# An antibody Fv against a metal ABC transporter ATPase

The surface this antibody covers is largely a long, glycine-rich loop, with exposed backbone and a methionine and a phenylalanine side by side. Around it lie strand residues and short helical stretches. It belongs to a metal ABC transporter ATPase from Paraburkholderia phenazinium.

Target: MGIHMQITYVGFAGSAQIESAAAVQFVRLERFGHAIAGCHLAIEALRERPALLARVSAASADAIGGMFGPRLLFDARLDLIARDGDLVPVEHCMHADPNVAVRTAFDKAERQLECGAVGARH

Starting Fv: VH: QVQLQESGPGLVKPSETLSLTCAVSGYSISNMLNWGWIRQPPGKGLEWIGSINRNGRPNYNPSLKSRVTISVDTSKNQFSLKLSSVTAADTAVYYCAGQYDDDDFTLNWGQGTLVTVSS VL: QSVLTQPPSVSAAPGQKVTISCSGSSSNIELQFVSWYQQLPGTAPKLLIYDNSKRPSGIPDRFSGSKSGTSATLGITGLQTGDEADYYCGTVDSSGHDVFGGGTKLEIK

Backbone model:
């Protein structure tokens, strides 16, 4: 990729599948290279707890509620790096499928960039 | 001591609705994380039917989803299963199970009840 | 076909050890916790192992669990005739669906 993305894993070792999914999603941001220089994606594994369940978005609900023990949830946090050097956080997403968490974080980033929330001067 | 006990008709006619209740004693079900049902056809393995979590969000086995409803009644300390439009293939031992909100997230099973679907 | 694959049966003599495998995928075993259940003849399943390797109170340490990649393993040492049962692995997949293995019959000769 001719795009600057850094991925950090917290609480687990990551996987080649997650790396590939993130790389695919990052391609969506290339058209915004006038506004951003890159991004930092942090993916954190969290043990499912009742308090955490109360904070899970409706989009994540299908992945929560197994009976065979506590599950890991994956929190995908994305910071956009603006051309002026500012870090611009994107609303993060938790999901039991880290590929869904990653895709949803990039969905939000793309919407935020389309609305001009990460500004570069024309 | 905590016990889960299934109750309901042991015989259900084809095309009718199978209805079971799981009564919990010795523990408030409002302190559980998940309430669920598993079945085992005679001589076969375990099959997850579905569950509902503390947030009221159900999750059902896709092969049964159109026919399954799980509900919770905290005022009666009970939860239930309804399986509609049954056939002979639904003959099984039905287990209820509850996942505790404890450090081990313990899953406690009922003793099971045989439901036979027959004309 | 079960989502999780277990051998149909294993056998060993009293006092010996045995392992029971459970094969899954990256959407279940690799990224989620695995549990193991013992079902003695004519009884409900009983939790043996949760969180891949932890034992509930009252389960002796001759029962052990481990996980590597997309596979999980139940180990039983010091086999006793009372260990003759069906053993099931279980987990949750990334869609929130609970899944079981097909079960393994342990025969003590």

All the structures and outcomes we discuss are in silico predictions, not measurements. Numbering is sequential along each chain. Binder residues are marked VH or VL, and unmarked residues are the target's.

At the outset, both antibody chains meet the loop around Gly66, Met67 and Phe68. VH also reaches Pro50, while VL extends to Arg47, Leu72, Phe74 and Pro98. Each variant is built on the current lead, our best design so far, and compared with it.

## 1. VH 34 and VL 92

We begin with VH p.Asn34Asp and VL p.Val92Ile, which together rank lower than the start. VH Asn34 hydrogen-bonds to the Gly66 backbone, and VL Val92 rests against Gly66 and Arg71. The variant has no reliable pose, so its contacts cannot be read. Aspartate lacks asparagine's side-chain donor and isoleucine adds bulk, but either explanation is conjecture.

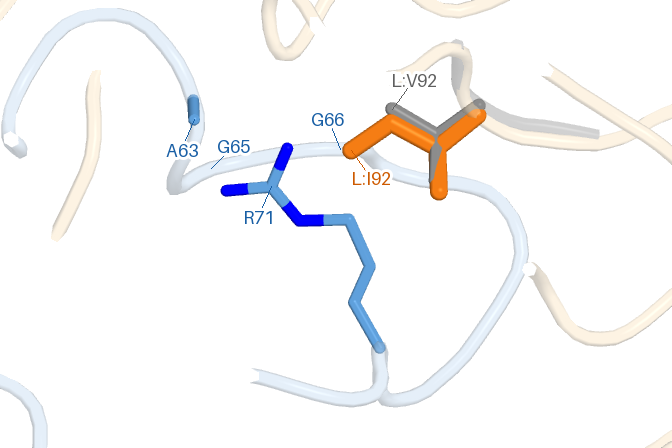
VL p.Val92Ile, laid onto the earlier pose near Gly65, Gly66 and Arg71, with the old side chain gray, the new one orange and target residues blue. These views use one predicted model apiece and draw its polar contacts as dashes; the discussion ignores those that don't recur across predictions.

## 2. VH 99 and VL 27

With VH p.Gln99Lys and VL p.Ser27Asn, predicted affinity increases. VH Lys99 keeps glutamine's contact with Met67 and adds a hydrogen bond to the Gly66 backbone. Lysine plausibly suits this spot because its hydrocarbon stem can lie along methionine while its amine reaches a carbonyl. VL Asn27 only grazes Gln17, where serine had no steady partner. We cannot divide the credit, and both substitutions enter the current lead.

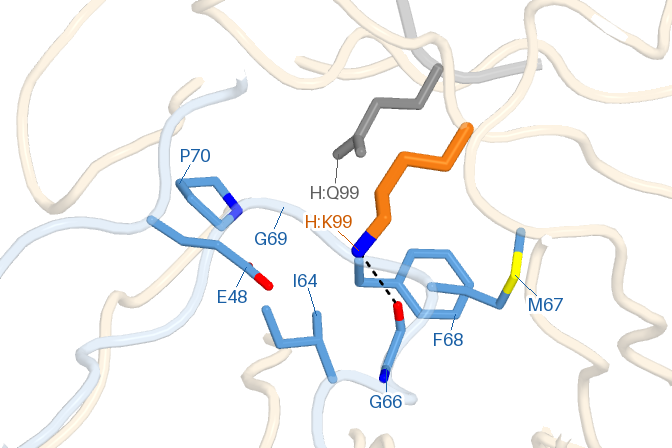
VH p.Gln99Lys beside Gly66, Met67 and Phe68.

## 3. VH 105 and VL 98

Next come VH p.Phe105Trp and VL p.Asp98Val, a pair computed to be unfavorable. VH Phe105 spans Glu48, Arg49, Pro50, Gly69 and Pro70; tryptophan, though larger, gives up Arg49 and Pro50. VL Asp98 lies along Gly66 through Phe68 and hydrogen-bonds to the Met67 and Phe68 backbone. Valine's side chain cannot form such bonds, and it keeps only the Phe68 contact. Either loss could matter.

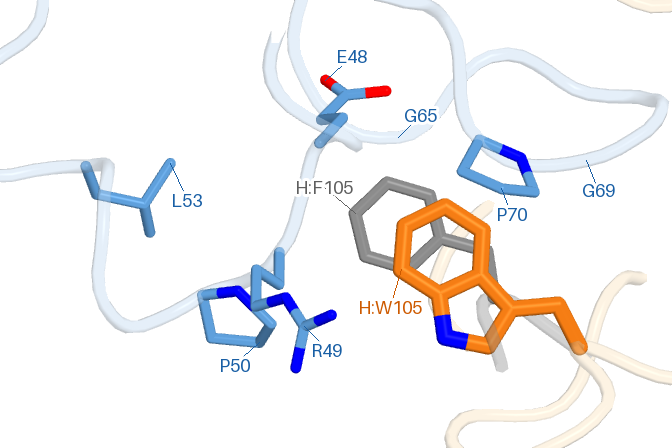
VH p.Phe105Trp among Glu48, Arg49, Pro50 and Pro70.

## 4. VH 98 and VH 101

The variant carrying VH p.Gly98Arg and VH p.Asp101Arg scores below the current lead. VH Arg98 merely brushes Met67, as glycine did, and VH Arg101 loses aspartate's light touch on Pro50. Nearby, VH Asp103 loses its backbone hydrogen bond to Arg47, and VH Phe105 releases Glu48 and Arg49. Two bulky cations may unsettle CDR-H3 beside these target arginines.

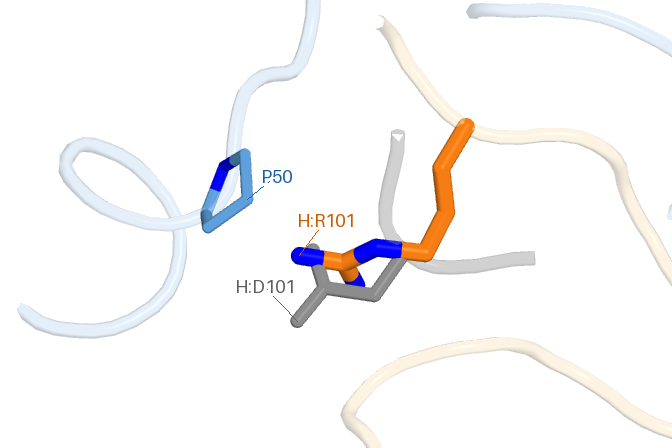
VH p.Asp101Arg near Pro50, with the old binder laid onto the new pose.

## 5. VL 92 and VL 95

Combining VL p.Val92Asn with VL p.Ser95Trp is expected to reduce affinity. VL Val92 fits against Gly66, Phe68 and Arg71, whereas asparagine keeps only Arg71. VL Ser95 skims Arg71, and the tryptophan finds no lasting partner. VH Ile38 and VH Trp109 also lose Phe68, suggesting looser packing around that ring.

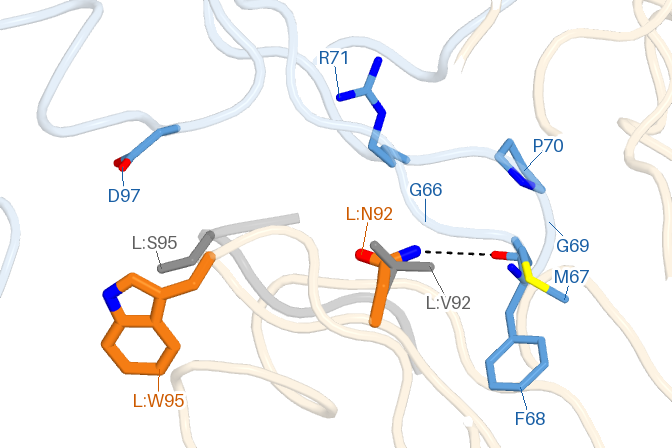
VL p.Val92Asn and VL p.Ser95Trp, with Gly66, Phe68 and Arg71.

## 6. VH 34 and VH 53

Now take VH p.Asn34Tyr and VH p.Asn53Leu: the variant ranks lower. In the current lead, VH Asn34 and VH Asn53 hydrogen-bond to the backbone of Gly65 and Ile64, respectively. Tyrosine instead leans on Gly66 and Met67, and leucine on Ile64 and Gly65. VH Ser51 loses its bond to Gly65 too. Nonpolar contact seems a poor exchange for polar partners along this exposed backbone.

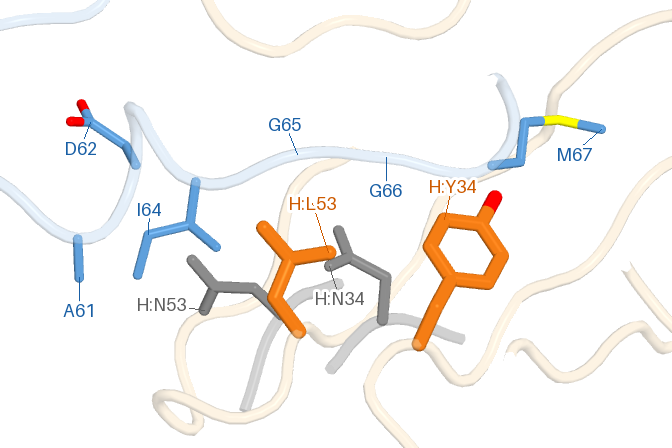
VH p.Asn34Tyr and VH p.Asn53Leu along Ile64, Gly65, Gly66 and Met67.

## 7. VH 99 and VH 102

For VH p.Lys99Ser with VH p.Asp102Ile, predicted affinity decreases. VH Ser99 loses lysine's bond to Gly66 and hardly reaches Met67, probably because it is too short. VH Ile102 gives up aspartate's marginal contact with Pro50. Hydrogen bonds elsewhere to Gly65 and Arg47 disappear as well. This fits a need for reach at VH 99, without isolating it.

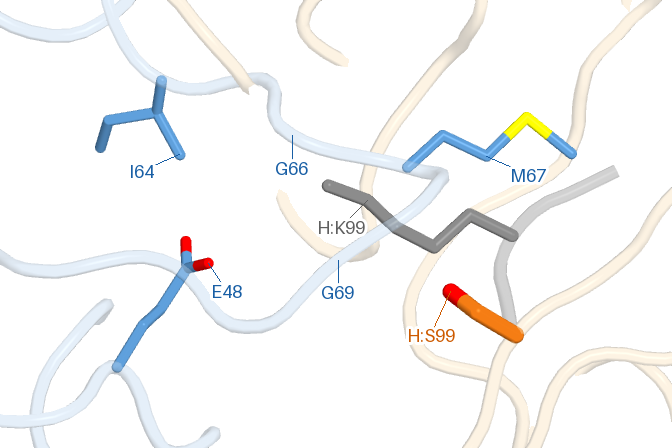
VH p.Lys99Ser near Gly66 and Met67.

## 8. VH 51 and VL 31

The pairing of VH p.Ser51Arg and VL p.Leu31Ile is computed to be unfavorable. VH Arg51 still meets Met67 and adds Gly66, but it forfeits serine's bond to the Gly65 backbone and brings positive charge close to Arg71, a likely repulsion. VL Leu31 sits against Phe12 in this lead's model, while isoleucine makes only glancing contacts there and around Phe74.

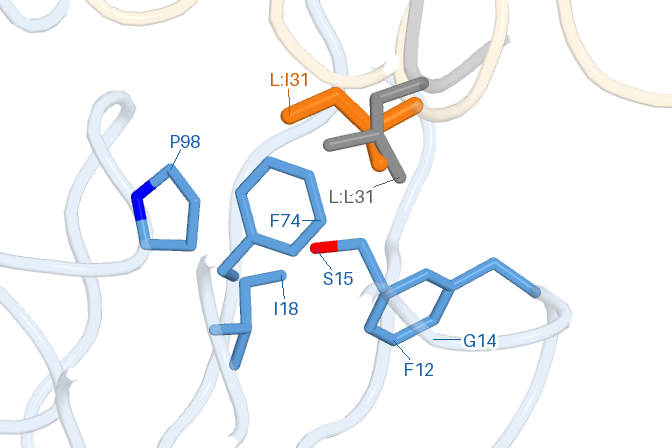
VL p.Leu31Ile near Phe12, Ser15 and Phe74.

## 9. VH 104 and VH 107

Here we have VH p.Asp104Glu and VH p.Leu107Val, which score above the current lead. VH Glu104 remains at the fringe of Arg47 and Pro70, and VH Val107 retains leucine's contacts with Met67 and Phe68. Elsewhere, VH Ala97 gains Phe68, and VH Asn59 replaces VH Asn34 and VH Ser51 in bonding to Gly65. The smaller valine may let the target loop settle differently, but the contacts offer no clear explanation. Both substitutions are carried forward.

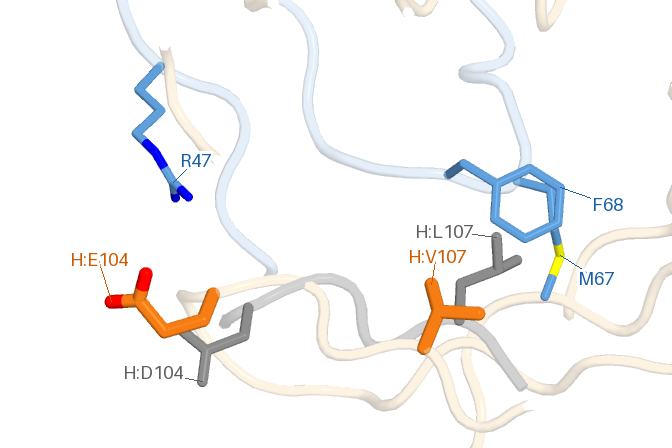
VH p.Leu107Val and VH p.Asp104Glu, with Arg47, Met67 and Phe68.

## 10. VH 36 and VH 105

With VH p.Gly36Pro and VH p.Phe105Leu, the variant ranks far lower. VH Pro36 presses on Met67, which glycine only brushed, yet VH Asn34 and VH Ser51 lose that methionine. VH Leu105 drops phenylalanine's contacts with Arg49 and Leu53. New salt bridges to Glu48 and Asp62 do not compensate. Proline may strain the binder's backbone, and leucine may cover this patch too thinly.

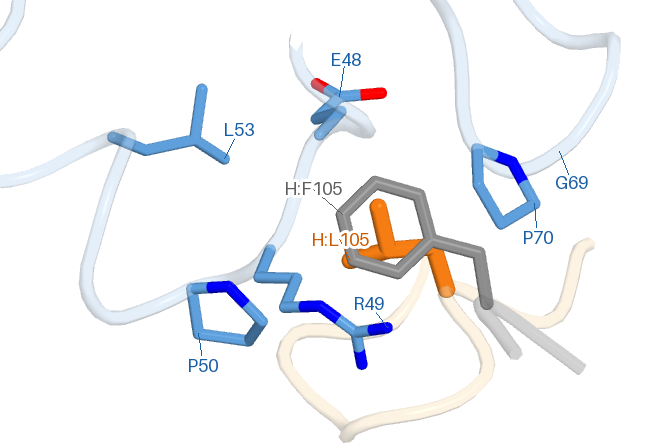
VH p.Phe105Leu among Arg49, Pro50, Leu53 and Pro70.

## 11. VH 99 and VL 92

Introducing VH p.Lys99His and VL p.Val92Asn is expected to reduce affinity sharply. VH His99 stays against Met67 but bonds to its backbone rather than that of Gly66. VL Asn92 keeps valine's neighbors, Gly66 and Arg71, and adds hydrogen bonds to both. Meanwhile, VH Asn59 loses Gly65 and VH Ala97 loses Phe68. The contacts scarcely explain so large a drop, and they remind us that added hydrogen bonds guarantee nothing.

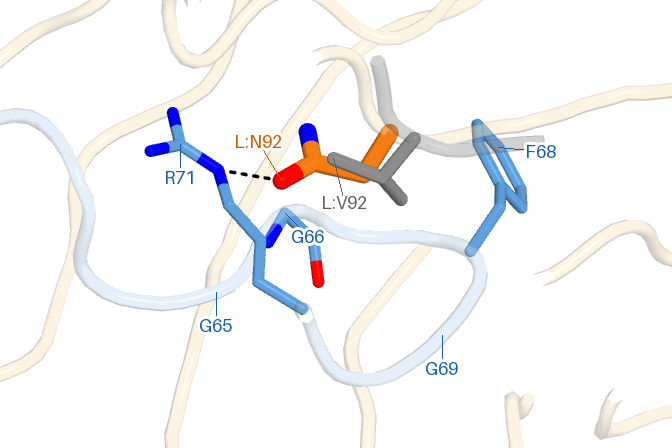
VL p.Val92Asn beside Gly66 and Arg71.

## 12. VH 59 and VH 105

The variant with VH p.Asn59Gln and VH p.Phe105Pro scores below the current lead. The longer VH Gln59 misses asparagine's bond to Gly65 and just grazes Ile64. VH Pro105 holds none of phenylalanine's broad patch. Neighboring VH Asp101 and VH Asp103 let go of Pro50 and Arg47, as though proline had reshaped CDR-H3.

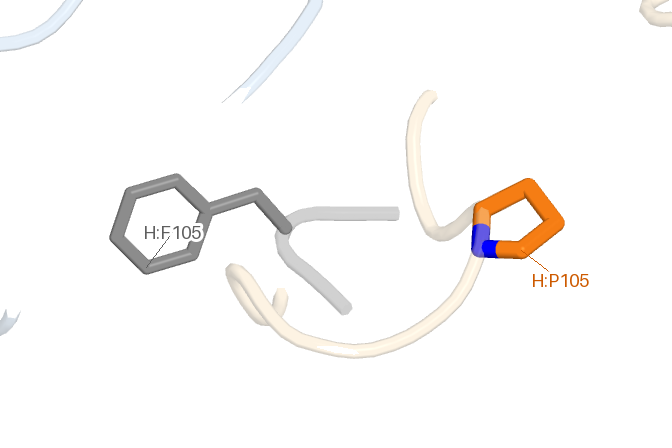
VH p.Phe105Pro, with the old binder laid onto the new pose and no target residue close enough to draw.

## 13. VL 33 and VL 96

For VL p.Phe33Val and VL p.Gly96Tyr, predicted affinity decreases steeply. VL Phe33 covers Arg47, Pro70, Arg71 and Leu72, of which valine keeps only Leu72. Where VL Gly96 lightly met the target loop, tyrosine reaches Ala63, His95 and Ala96, hydrogen-bonding to the latter two. However, VH loses contacts with Leu53, Gly65 and Phe68. Valine may be too small, or tyrosine may displace the loop.

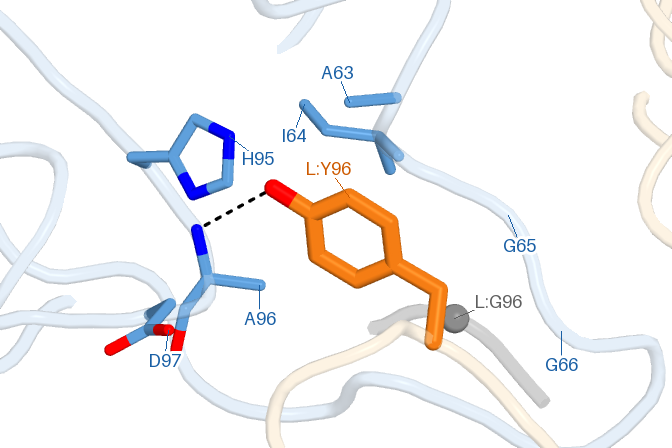
VL p.Gly96Tyr near Ala63, His95 and Ala96.

## 14. VL 31 and VL 33

Together, VL p.Leu31Phe and VL p.Phe33Leu are expected to enhance affinity. VL Phe31 keeps leucine's contacts with Phe74 and Pro98 and extends to Ile18, plausibly filling this nonpolar patch better. VL Leu33 releases Arg47 and Arg71 but, unlike valine, holds Pro70 as well as Leu72. Arg47 gains contact with VL Asp51 and a hydrogen bond from the VH Glu104 backbone, perhaps because it has more room. The pair joins the current lead.

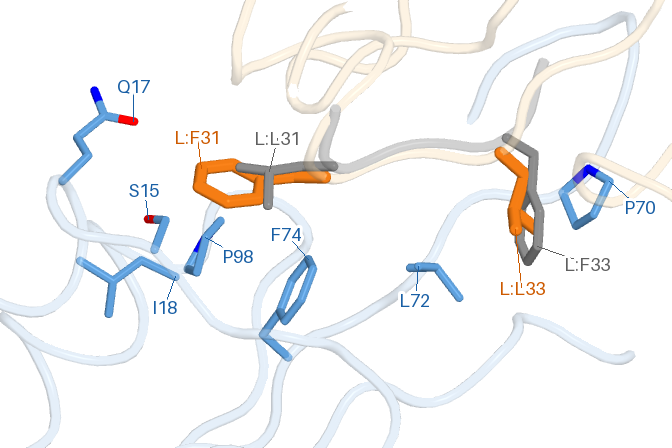
VL p.Leu31Phe and VL p.Phe33Leu, with Ile18, Pro70, Leu72, Phe74 and Pro98.

## What this target asks of a binder

Variant 14 is our best design overall, ranking far higher than the start, with a confidently predicted interface. It carries VH p.Gln99Lys, p.Asp104Glu and p.Leu107Val, with VL p.Ser27Asn, p.Leu31Phe and p.Phe33Leu.

Final Fv: VH: QVQLQESGPGLVKPSETLSLTCAVSGYSISNMLNWGWIRQPPGKGLEWIGSINRNGRPNYNPSLKSRVTISVDTSKNQFSLKLSSVTAADTAVYYCAGKYDDDEFTVNWGQGTLVTVSS VL: QSVLTQPPSVSAAPGQKVTISCSGSSNNIEFQLVSWYQQLPGTAPKLLIYDNSKRPSGIPDRFSGSKSGTSATLGITGLQTGDEADYYCGTVDSSGHDVFGGGTKLEIK

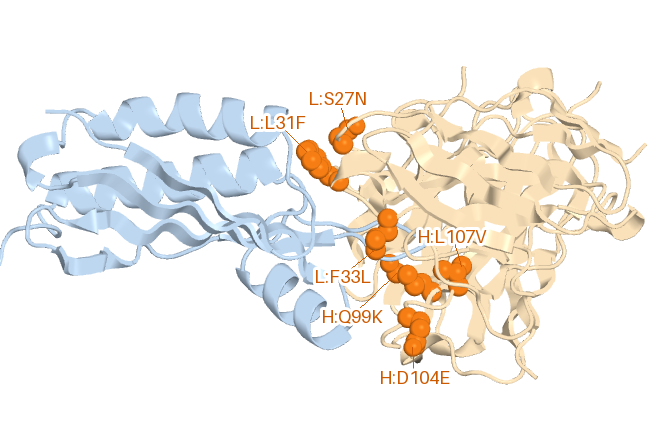
The whole final complex, with the target pale blue, the binder pale orange and side chains that differ from the start as orange spheres.

Because every variant changes two positions, our preferences for individual residues remain inferences. The predictions favor nonpolar packing around Met67 and Phe68, from VH Val107 and the framework residues VH Ile38, VH Trp109 and VL Phe100, with a compact valine at VL 92. For the loop's exposed backbone, they favor well-placed polar groups: asparagine at VH 59, lysine at VH 99 and aspartate at VL 98.

On the flanks, they favor phenylalanine at VH 105, between Pro50 and Pro70, and an aromatic ring at VL 31 against Ile18, Phe74 and Pro98, paired with leucine at VL 33. Arg47 is met by a salt bridge from VL Asp51 and by the CDR-H3 backbone.

The predictions disfavor added arginines near the target's own, proline at VH 36 or VH 105, bulky rings at VL 95 or VL 96, and trading the polar partners of the glycine-rich loop for hydrophobic side chains.